Client: The target is bacterial acetylpolyamine amidohydrolase 1: MAGGGTYLNNAAIAAEHLRQRFARVAVLDLDVHHGNGTQDIFWRRADVLFVSLHRDPVDYHPFFAGHADERGEGEGEGFTLNLPLPAGTGDADYLLQLWSALERIDRFAPQALVVSLGLDAHVSDPAAGLRLTETGFAGMGRQVASLGLPTVLVQEGGYNPAVVGASLVAFLDAWR

The starting minibinder is: MEEVLDEVDFDEVKLVLVLIAHLPPGTAERIFDLYKDGVFDNVFVEGDNPELDRLAARVARSMN

Computed backbone of the complex, before any changes:
Amino acid sequence: MAGGGTYLNNAAIAAEHLRQRFARVAVLDLDVHHGNGTQDIFWRRADVLFVSLHRDPVDYHPFFAGHADERGEGEGEGFTLNLPLPAGTGDADYLLQLWSALERIDRFAPQALVVSLGLDAHVSDPAAGLRLTETGFAGMGRQVASLGLPTVLVQEGGYNPAVVGASLVAFLDAWR
Amino acid sequence: MEEVLDEVDFDEVKLVLVLIAHLPPGTAERIFDLYKDGVFDNVFVEGDNPELDRLAARVARSMN
Repeated sequence: MAGGGTYLNNAAIAAEHLRQRFARVAVLDLDVHHGNGTQDIFWRRADVLFVSLHRDPVDYHPFFAGHADERGEGEGEGFTLNLPLPAGTGDADYLLQLWSALERIDRFAPQALVVSLGLDAHVSDPAAGLRLTETGFAGMGRQVASLGLPTVLVQEGGYNPAVVGASLVAFLDAWR
Repeated sequence: MEEVLDEVDFDEVKLVLVLIAHLPPGTAERIFDLYKDGVFDNVFVEGDNPELDRLAARVARSMN
């Protein structure tokens, strides 16, 4: 059962749709909250790689999911990768971990990518999970674009109107 | 969303956006500038946001 909000999971819907065309699809979940619903959907599958960077759930919602030892099950073993990040993680440390996630995605060799872009990771966001800035979102855009994959980018979260638009634009501007 | 993805030729398309309806005023114009620069190829909007709906319509007209 998904532990998220009341709306459909757009990233999972996109990934399932792309799977009708492509043998391997990766989902990169960059929402500050672990995507336990998306993880559950793909938990036993090897055709969709789920990779998530999120605030460490040891002291952050959803608490019970998102730990590094959660790696999938059955056919899906090895196709879930959680990278929990400590409180206070800023741009530089985030981007180092993102690079590691992108190396895993590259080894999977997907033909398409779904990115759940968590705009709630900004330091000023009331979610209070991480300490990214516009510079961090630009770095994320640059790194993810470097995979060279056809990508569906799903906007998620982001509750501070003073920064959410600028963060999205910074990501997209760096994508070029 | 699925209908938009059905029409996408992923051999030629690099980036499609799925936007949620709570972006602040003025953001849509900045996003359209990025479309004009070739950063992304299509956009789908979830939710009720007239500014973003107009963005999606402008992109659709420009694709032809």

Consultant: Every structure and outcome here is a computed prediction, with no laboratory measurement behind it.

Client: If the L34Y, V39I variant were made, would it lose grip on the target?

Consultant: Yes, its predicted grip would loosen. Binder Leu34 rests against target Leu172 and Asp173. Tyrosine hydrogen-bonds to Asp173 and reaches target Val169 and Arg176, but leaves Leu172, while binder Ile39 keeps valine's partners. Losing that hydrophobic contact may matter, though neither change is tested alone.

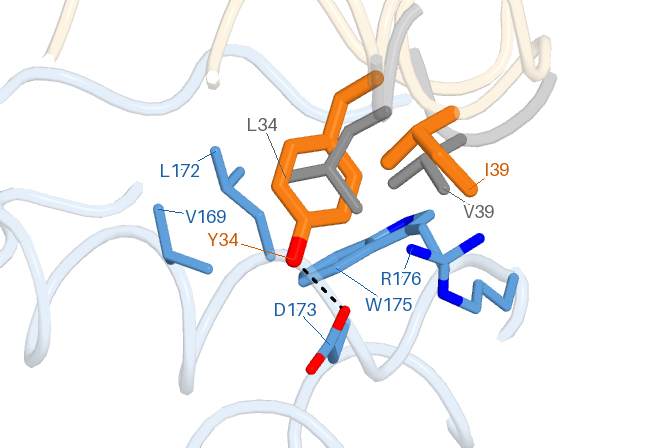
L34Y and V39I near target Leu172, Asp173 and Arg176, with old side chains gray, new ones orange and target residues blue. These views use one predicted model apiece and draw its polar contacts as dashes; the discussion ignores those that don't recur across predictions.

Client: What's the binding outcome of E7D with K14M?

Consultant: A large predicted reduction, with no reliable placement of the binder. In the parent sequence, Glu7 only grazes target Arg21, and Lys14 pairs with target Thr151 through backbone atoms that methionine also has. Those contacts don't explain the loss.

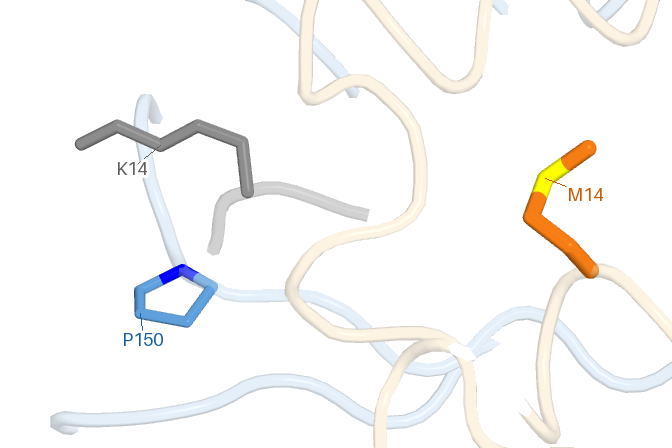
K14M near target Pro150, overlaid on the parent's pose.

Client: Would D6W with E46N hurt the binder's grip?

Consultant: No, predicted binding holds about steady, so neither is kept. Binder Trp6 lies against target His17 and Gln20, replacing aspartate's hydrogen bonds to His17 and Arg21. Binder Asn46 hydrogen-bonds to target Asn10, and binder Asp9 and Asp11 gain salt bridges to Arg21. Gains and losses may cancel.

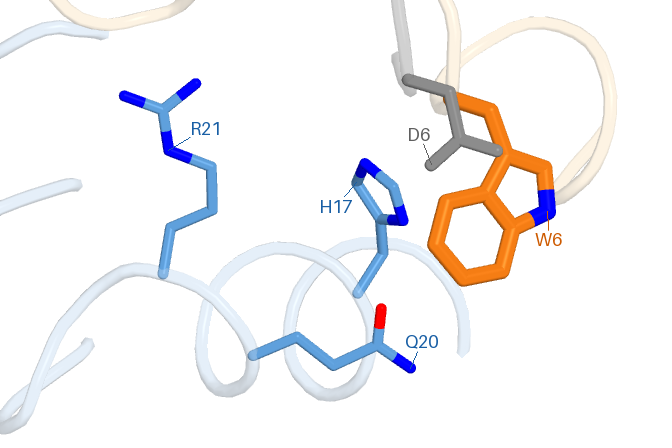
D6W beside target His17, Gln20 and Arg21.

Client: Is it correct to say that V45S with S62A outperforms the parent sequence?

Consultant: Yes, it is predicted to, and both changes carry forward. Neither position contacts the target consistently, before or after, so the benefit may be indirect. Elsewhere, binder Leu5 reaches target Val152, and binder Ile20 trades packing against target Gln155 for backbone pairing with it.

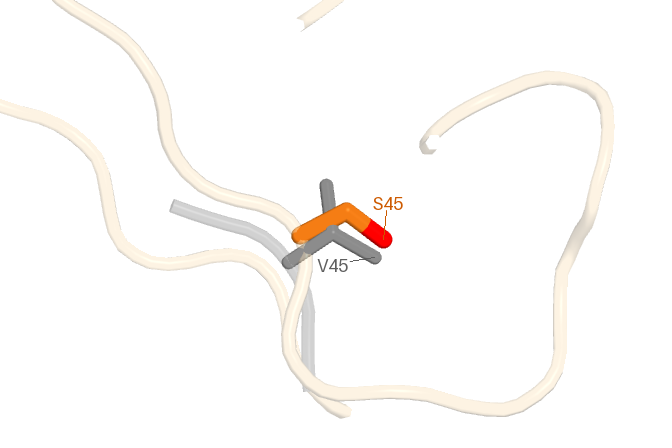
V45S, with no target residue close enough to draw.

Client: Assume F10A, L15Q and V18H were introduced. Is binding predicted to drop?

Consultant: Yes, it's predicted to drop sharply, leaving no dependable pose. Binder Phe10 sits among target Leu18, Arg21, Phe22 and Val152; binder Leu15 meets target Thr151 and Trp175; and binder Val18 pairs with the target strand. Shrinking the first and making the others polar probably strips away hydrophobic packing, though their shares are unknown.

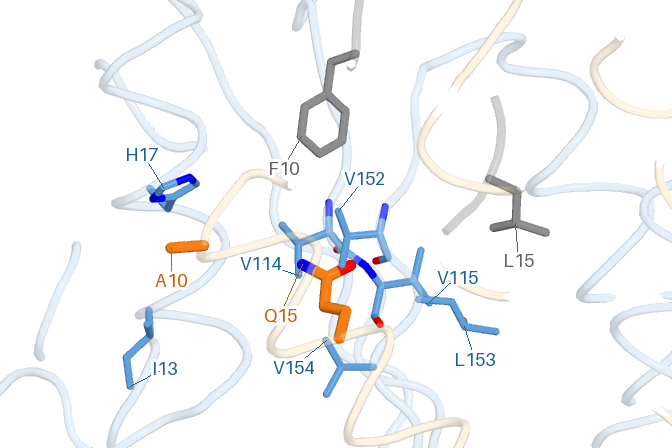
F10A and L15Q overlaid on the parent's pose, near target His17, Val152 and Leu153.

Client: Would a variant with P25D, D33Q and N42Q lose grip?

Consultant: No, its predicted grip would tighten, and it becomes the parent sequence. None of these positions holds a lasting target contact in either version. Binder Asp6 gains packing against target His17, but that hardly explains the improvement.

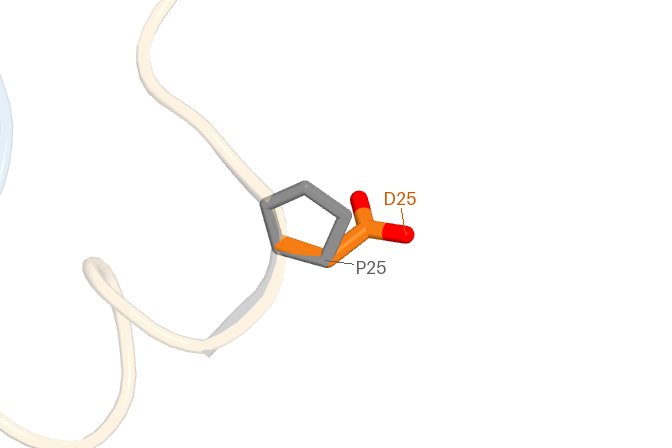
P25D, with no target residue within drawing range.

Client: What's the outcome of V13S, K14D and A21V?

Consultant: A reduction in predicted binding, with a shifted pose. Binder Ala21 makes backbone hydrogen bonds to target Gln155 and touches Glu156, whereas valine merely brushes target Gly157 and Gly158. Binder Asp14 keeps its backbone pairing, and position 13 stays marginal. A branched side chain may fit poorly at 21.

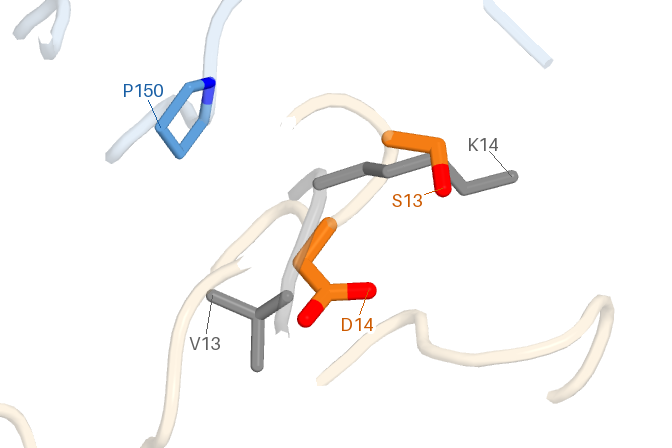
K14D and V13S near target Pro150.

Client: Would D11Y, A21N and V39E hurt the grip?

Consultant: Yes, they would greatly weaken predicted binding. Binder Tyr11 loses the salt bridge to target Arg21, and binder Asn21 loses backbone pairing with target Gln155, bonding to Gly157 instead. Binder Glu39 leaves target Leu172 and brings its negative charge close to target Asp173, where repulsion is likely. Any of these could contribute.

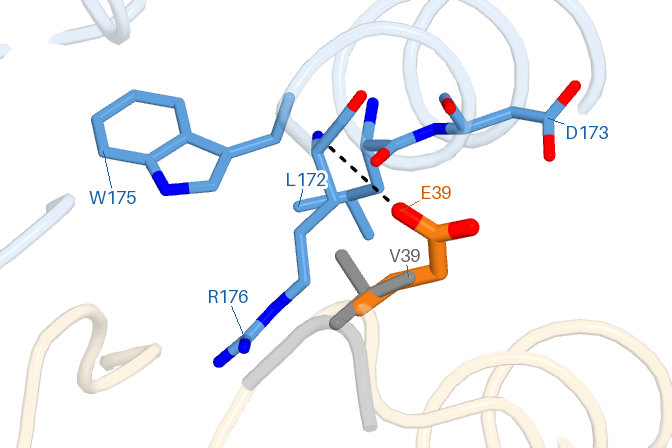
V39E beside target Leu172, Asp173, Trp175 and Arg176.

Client: Is it correct that V16I, A21T and L23F together outperform the parent sequence?

Consultant: No, the variant is predicted to underperform badly. Binder Ile16 preserves its strand pairing. Binder Thr21 still hydrogen-bonds to target Gln155, but no longer backbone to backbone. Binder Phe23 stays against target Val164 and Leu168 while exchanging Gln155 for Gly165. The added bulk may disturb the fit around Gln155.

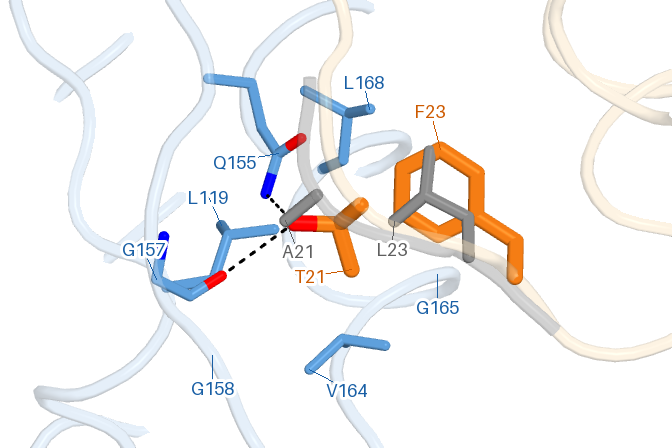
L23F and A21T near target Gln155, Gly157, Val164 and Leu168.

Client: Assume E2T and D11Y were introduced. Is binding predicted to drop?

Consultant: Yes, a steep drop is predicted, and the binder's placement becomes uncertain. In the parent sequence, Glu2 touches target Ile13 and Asp11 forms a salt bridge with target Arg21. Both variants containing D11Y fare very poorly, suggesting that the charge pair helps in this pose, although neither isolates it.

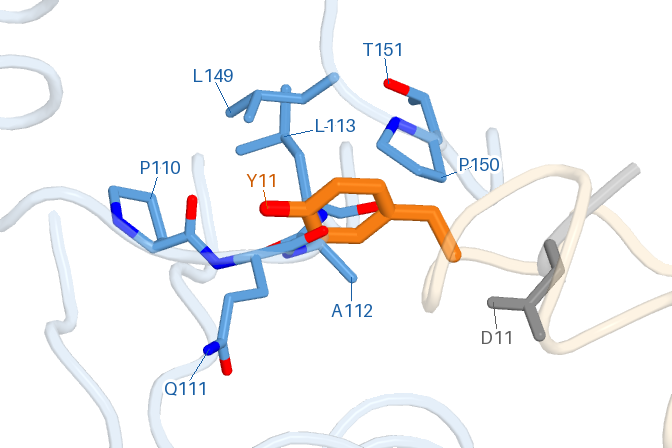
D11Y overlaid on the parent's pose, near target Leu149, Pro150 and Thr151.

Client: If the L23S, V39R, D41E variant were made, would it lose grip?

Consultant: No, its modelled grip would tighten, and all three changes carry forward. Binder Leu23 touches target Gln155, Val164 and Leu168, and binder Val39 touches target Leu172 and Arg176, yet none of the three new residues keeps a regular contact. The pose shifts, and binder Asp11 loses its salt bridge.

The binder's second helix now covers that largely hydrophobic surface: its Leu55 meets Val164 and Leu168, and its Met63 meets Leu172. The polar replacements may favor this arrangement, but no single change can take the credit.

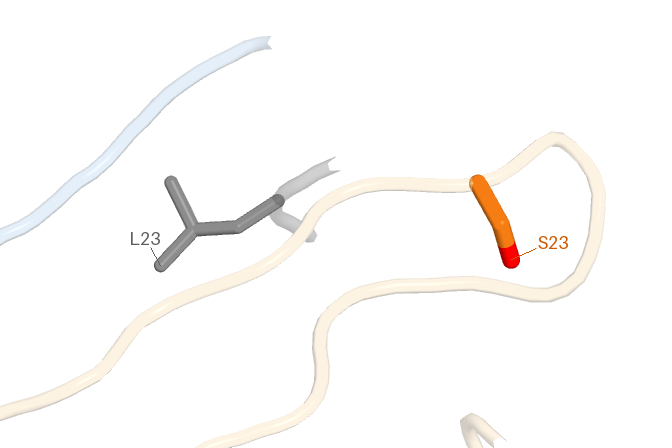
L23S, with the old binder overlaid on the new pose and no target residue close enough to draw.

Client: What's the binding outcome of K14R, L15M and A62F?

Consultant: No meaningful shift is predicted, so the parent sequence stays. Binder Arg14 retains lysine's contacts. Binder Met15 keeps target Thr151, Leu172 and Trp175 and adds Leu153, apparently serving as well as leucine. Binder Phe62 stays on target Val169 and adds Asp173, but loses a backbone hydrogen bond to Arg176.

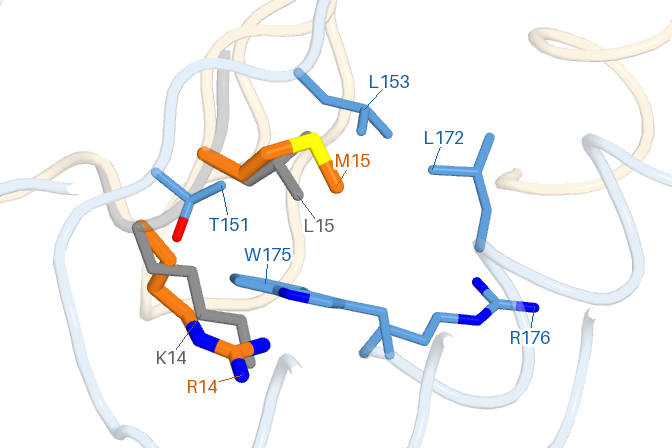
K14R and L15M beside target Thr151, Leu153, Leu172 and Trp175.

Client: Would D6P, L19M and I20V hurt the grip?

Consultant: No, binding is expected to stay about level, and they aren't kept. Binder Pro6 gives up the hydrogen bond to target His17, and binder Met19 only skims target Gln155, where leucine packs. Binder Val20 loses target Asn10 but retains backbone pairing with Gln155, which may matter more than the lost contacts.

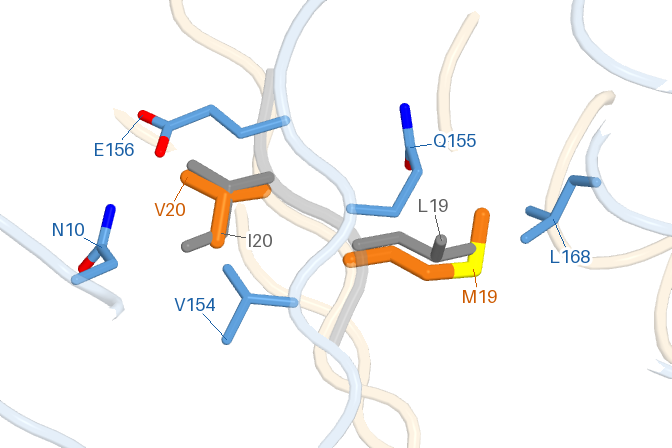
I20V and L19M near target Asn10, Gln155, Glu156 and Leu168.

Client: Is it correct that E2S, F10W and L17V outperform the parent sequence?

Consultant: No, predicted performance is on par, and the parent sequence stands. Binder Trp10 keeps target Leu18, Phe22 and Pro150 and adds Arg21, Thr151 and Val152, so a larger aromatic ring seems to fit. Binder Ser2 hydrogen-bonds to target His17, while the shorter binder Val17 scarcely reaches target Leu153, perhaps offsetting any gain.

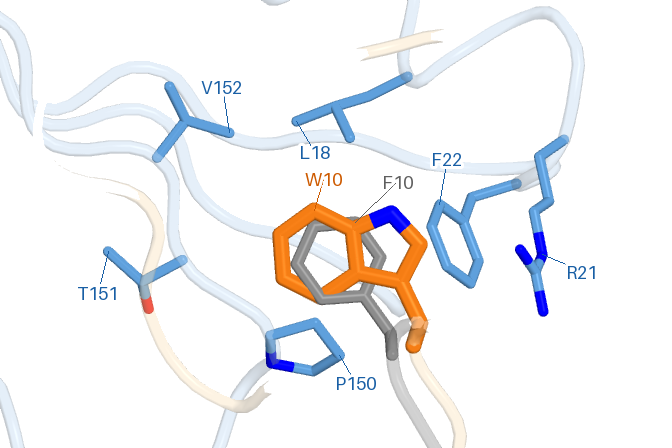
F10W among target Leu18, Arg21, Phe22, Pro150 and Val152.

Client: Assume D6I and L19H were introduced. Is binding predicted to drop?

Consultant: Yes, it's predicted to fall heavily, with no trustworthy pose. The parent's Asp6 hydrogen-bonds to target His17, and its Leu19 lies against target Gln155. Since variants with tryptophan or proline at 6 hold level, the polar histidine at 19 is the likelier cause, though that is an inference.

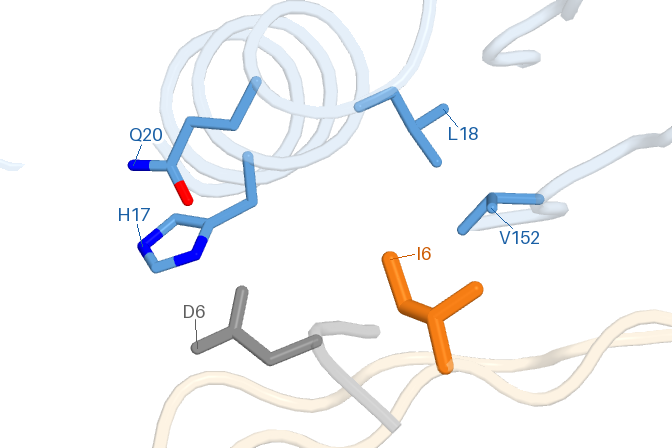
D6I overlaid on the parent's pose, near target His17, Leu18 and Gln20.

Client: Would a variant with E7P, K14R and V16A lose grip?

Consultant: Yes, its predicted grip would loosen drastically, and no clear pose emerges. Binder Val16 pairs with target Thr151 and Leu153 and leans on Val152; alanine offers less packing and favors strands less. Binder Glu7 hardly contacts the target, but proline could distort its helix. K14R also appears in a level variant, making it less suspect.

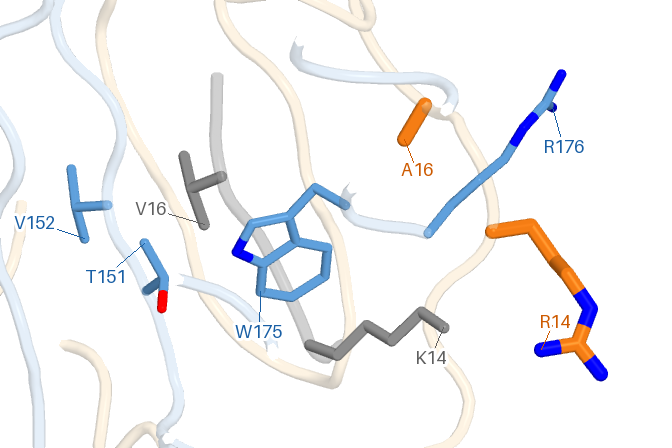
K14R and V16A overlaid on the parent's pose, near target Thr151, Val152 and Trp175.

Client: What's the outcome of L17I with L55R?

Consultant: No real shift in predicted binding, so neither is kept. Binder residue 17 exchanges one hydrophobic partner, target Leu153, for another, Leu172. Binder Arg55 keeps target Val164 and Leu168 and hydrogen-bonds to Gln155, its long carbon chain plausibly standing in for leucine.

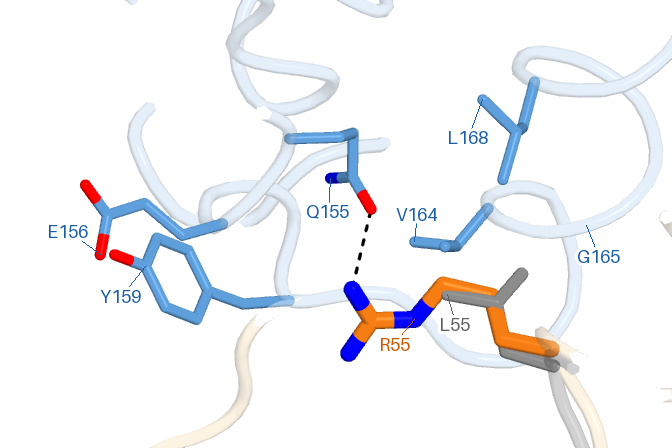
L55R beside target Gln155, Val164 and Leu168.

Client: Would V8L, L15S and L17E hurt the grip?

Consultant: Yes, they would severely weaken predicted binding. Binder Leu8 retains the backbone hydrogen bond to target Arg21, but binder Ser15 loses leucine's contacts with target Thr151, Leu172 and Trp175. The pose shifts, with binder Glu17 leaving target Leu153 to hydrogen-bond with Thr151. Polar side chains may push the strand out of its original alignment.

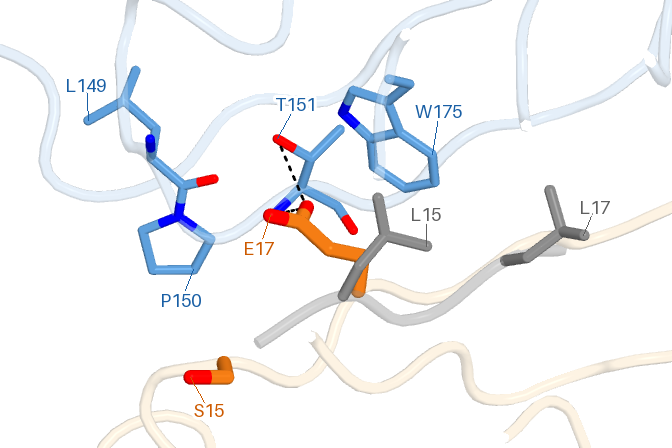
L17E and L15S near target Thr151 and Trp175, with the old binder overlaid on the new pose.

Client: Which design comes out best overall?

Consultant: The one carrying V45S, S62A, P25D, D33Q, N42Q, L23S, V39R and D41E. It is predicted to bind far better than the start, with a confidently modelled interface: MEEVLDEVDFDEVKLVLVLIAHSPDGTAERIFQLYKDGRFEQVFSEGDNPELDRLAARVARAMN

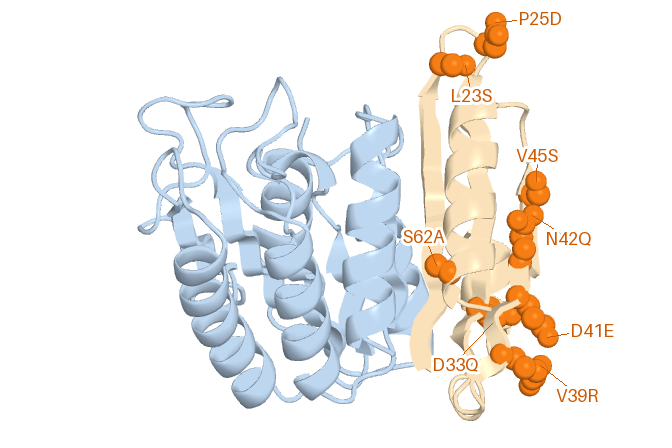
The final complex, with the target pale blue, the binder pale orange and side chains that differ from the start as orange spheres.

Client: What does this target want from a binder?

Consultant: The predictions favor a binder strand, residues 14 to 20, whose backbone pairs with target Thr151, Leu153 and Gln155, with hydrophobic side chains from 15 to 20. On one side, they favor an aromatic residue at binder position 10 against target Leu18 and Phe22, with binder Met1 and Leu5 beside target Ala14. On the other, binder Leu55, Val59, Ala62 and Met63 cover the target helix from Val164 to Leu172, where side chains with nonpolar surface appear to suit.

They disfavor variants with polar residues at binder positions 15 and 17 to 19, or alanine at 10 or 16. In the earlier pose, they also disfavor variants that enlarge binder Ala21, put tyrosine at 11 or place a negative charge beside target Asp173. Because the changes come in groups, each of these preferences remains an inference.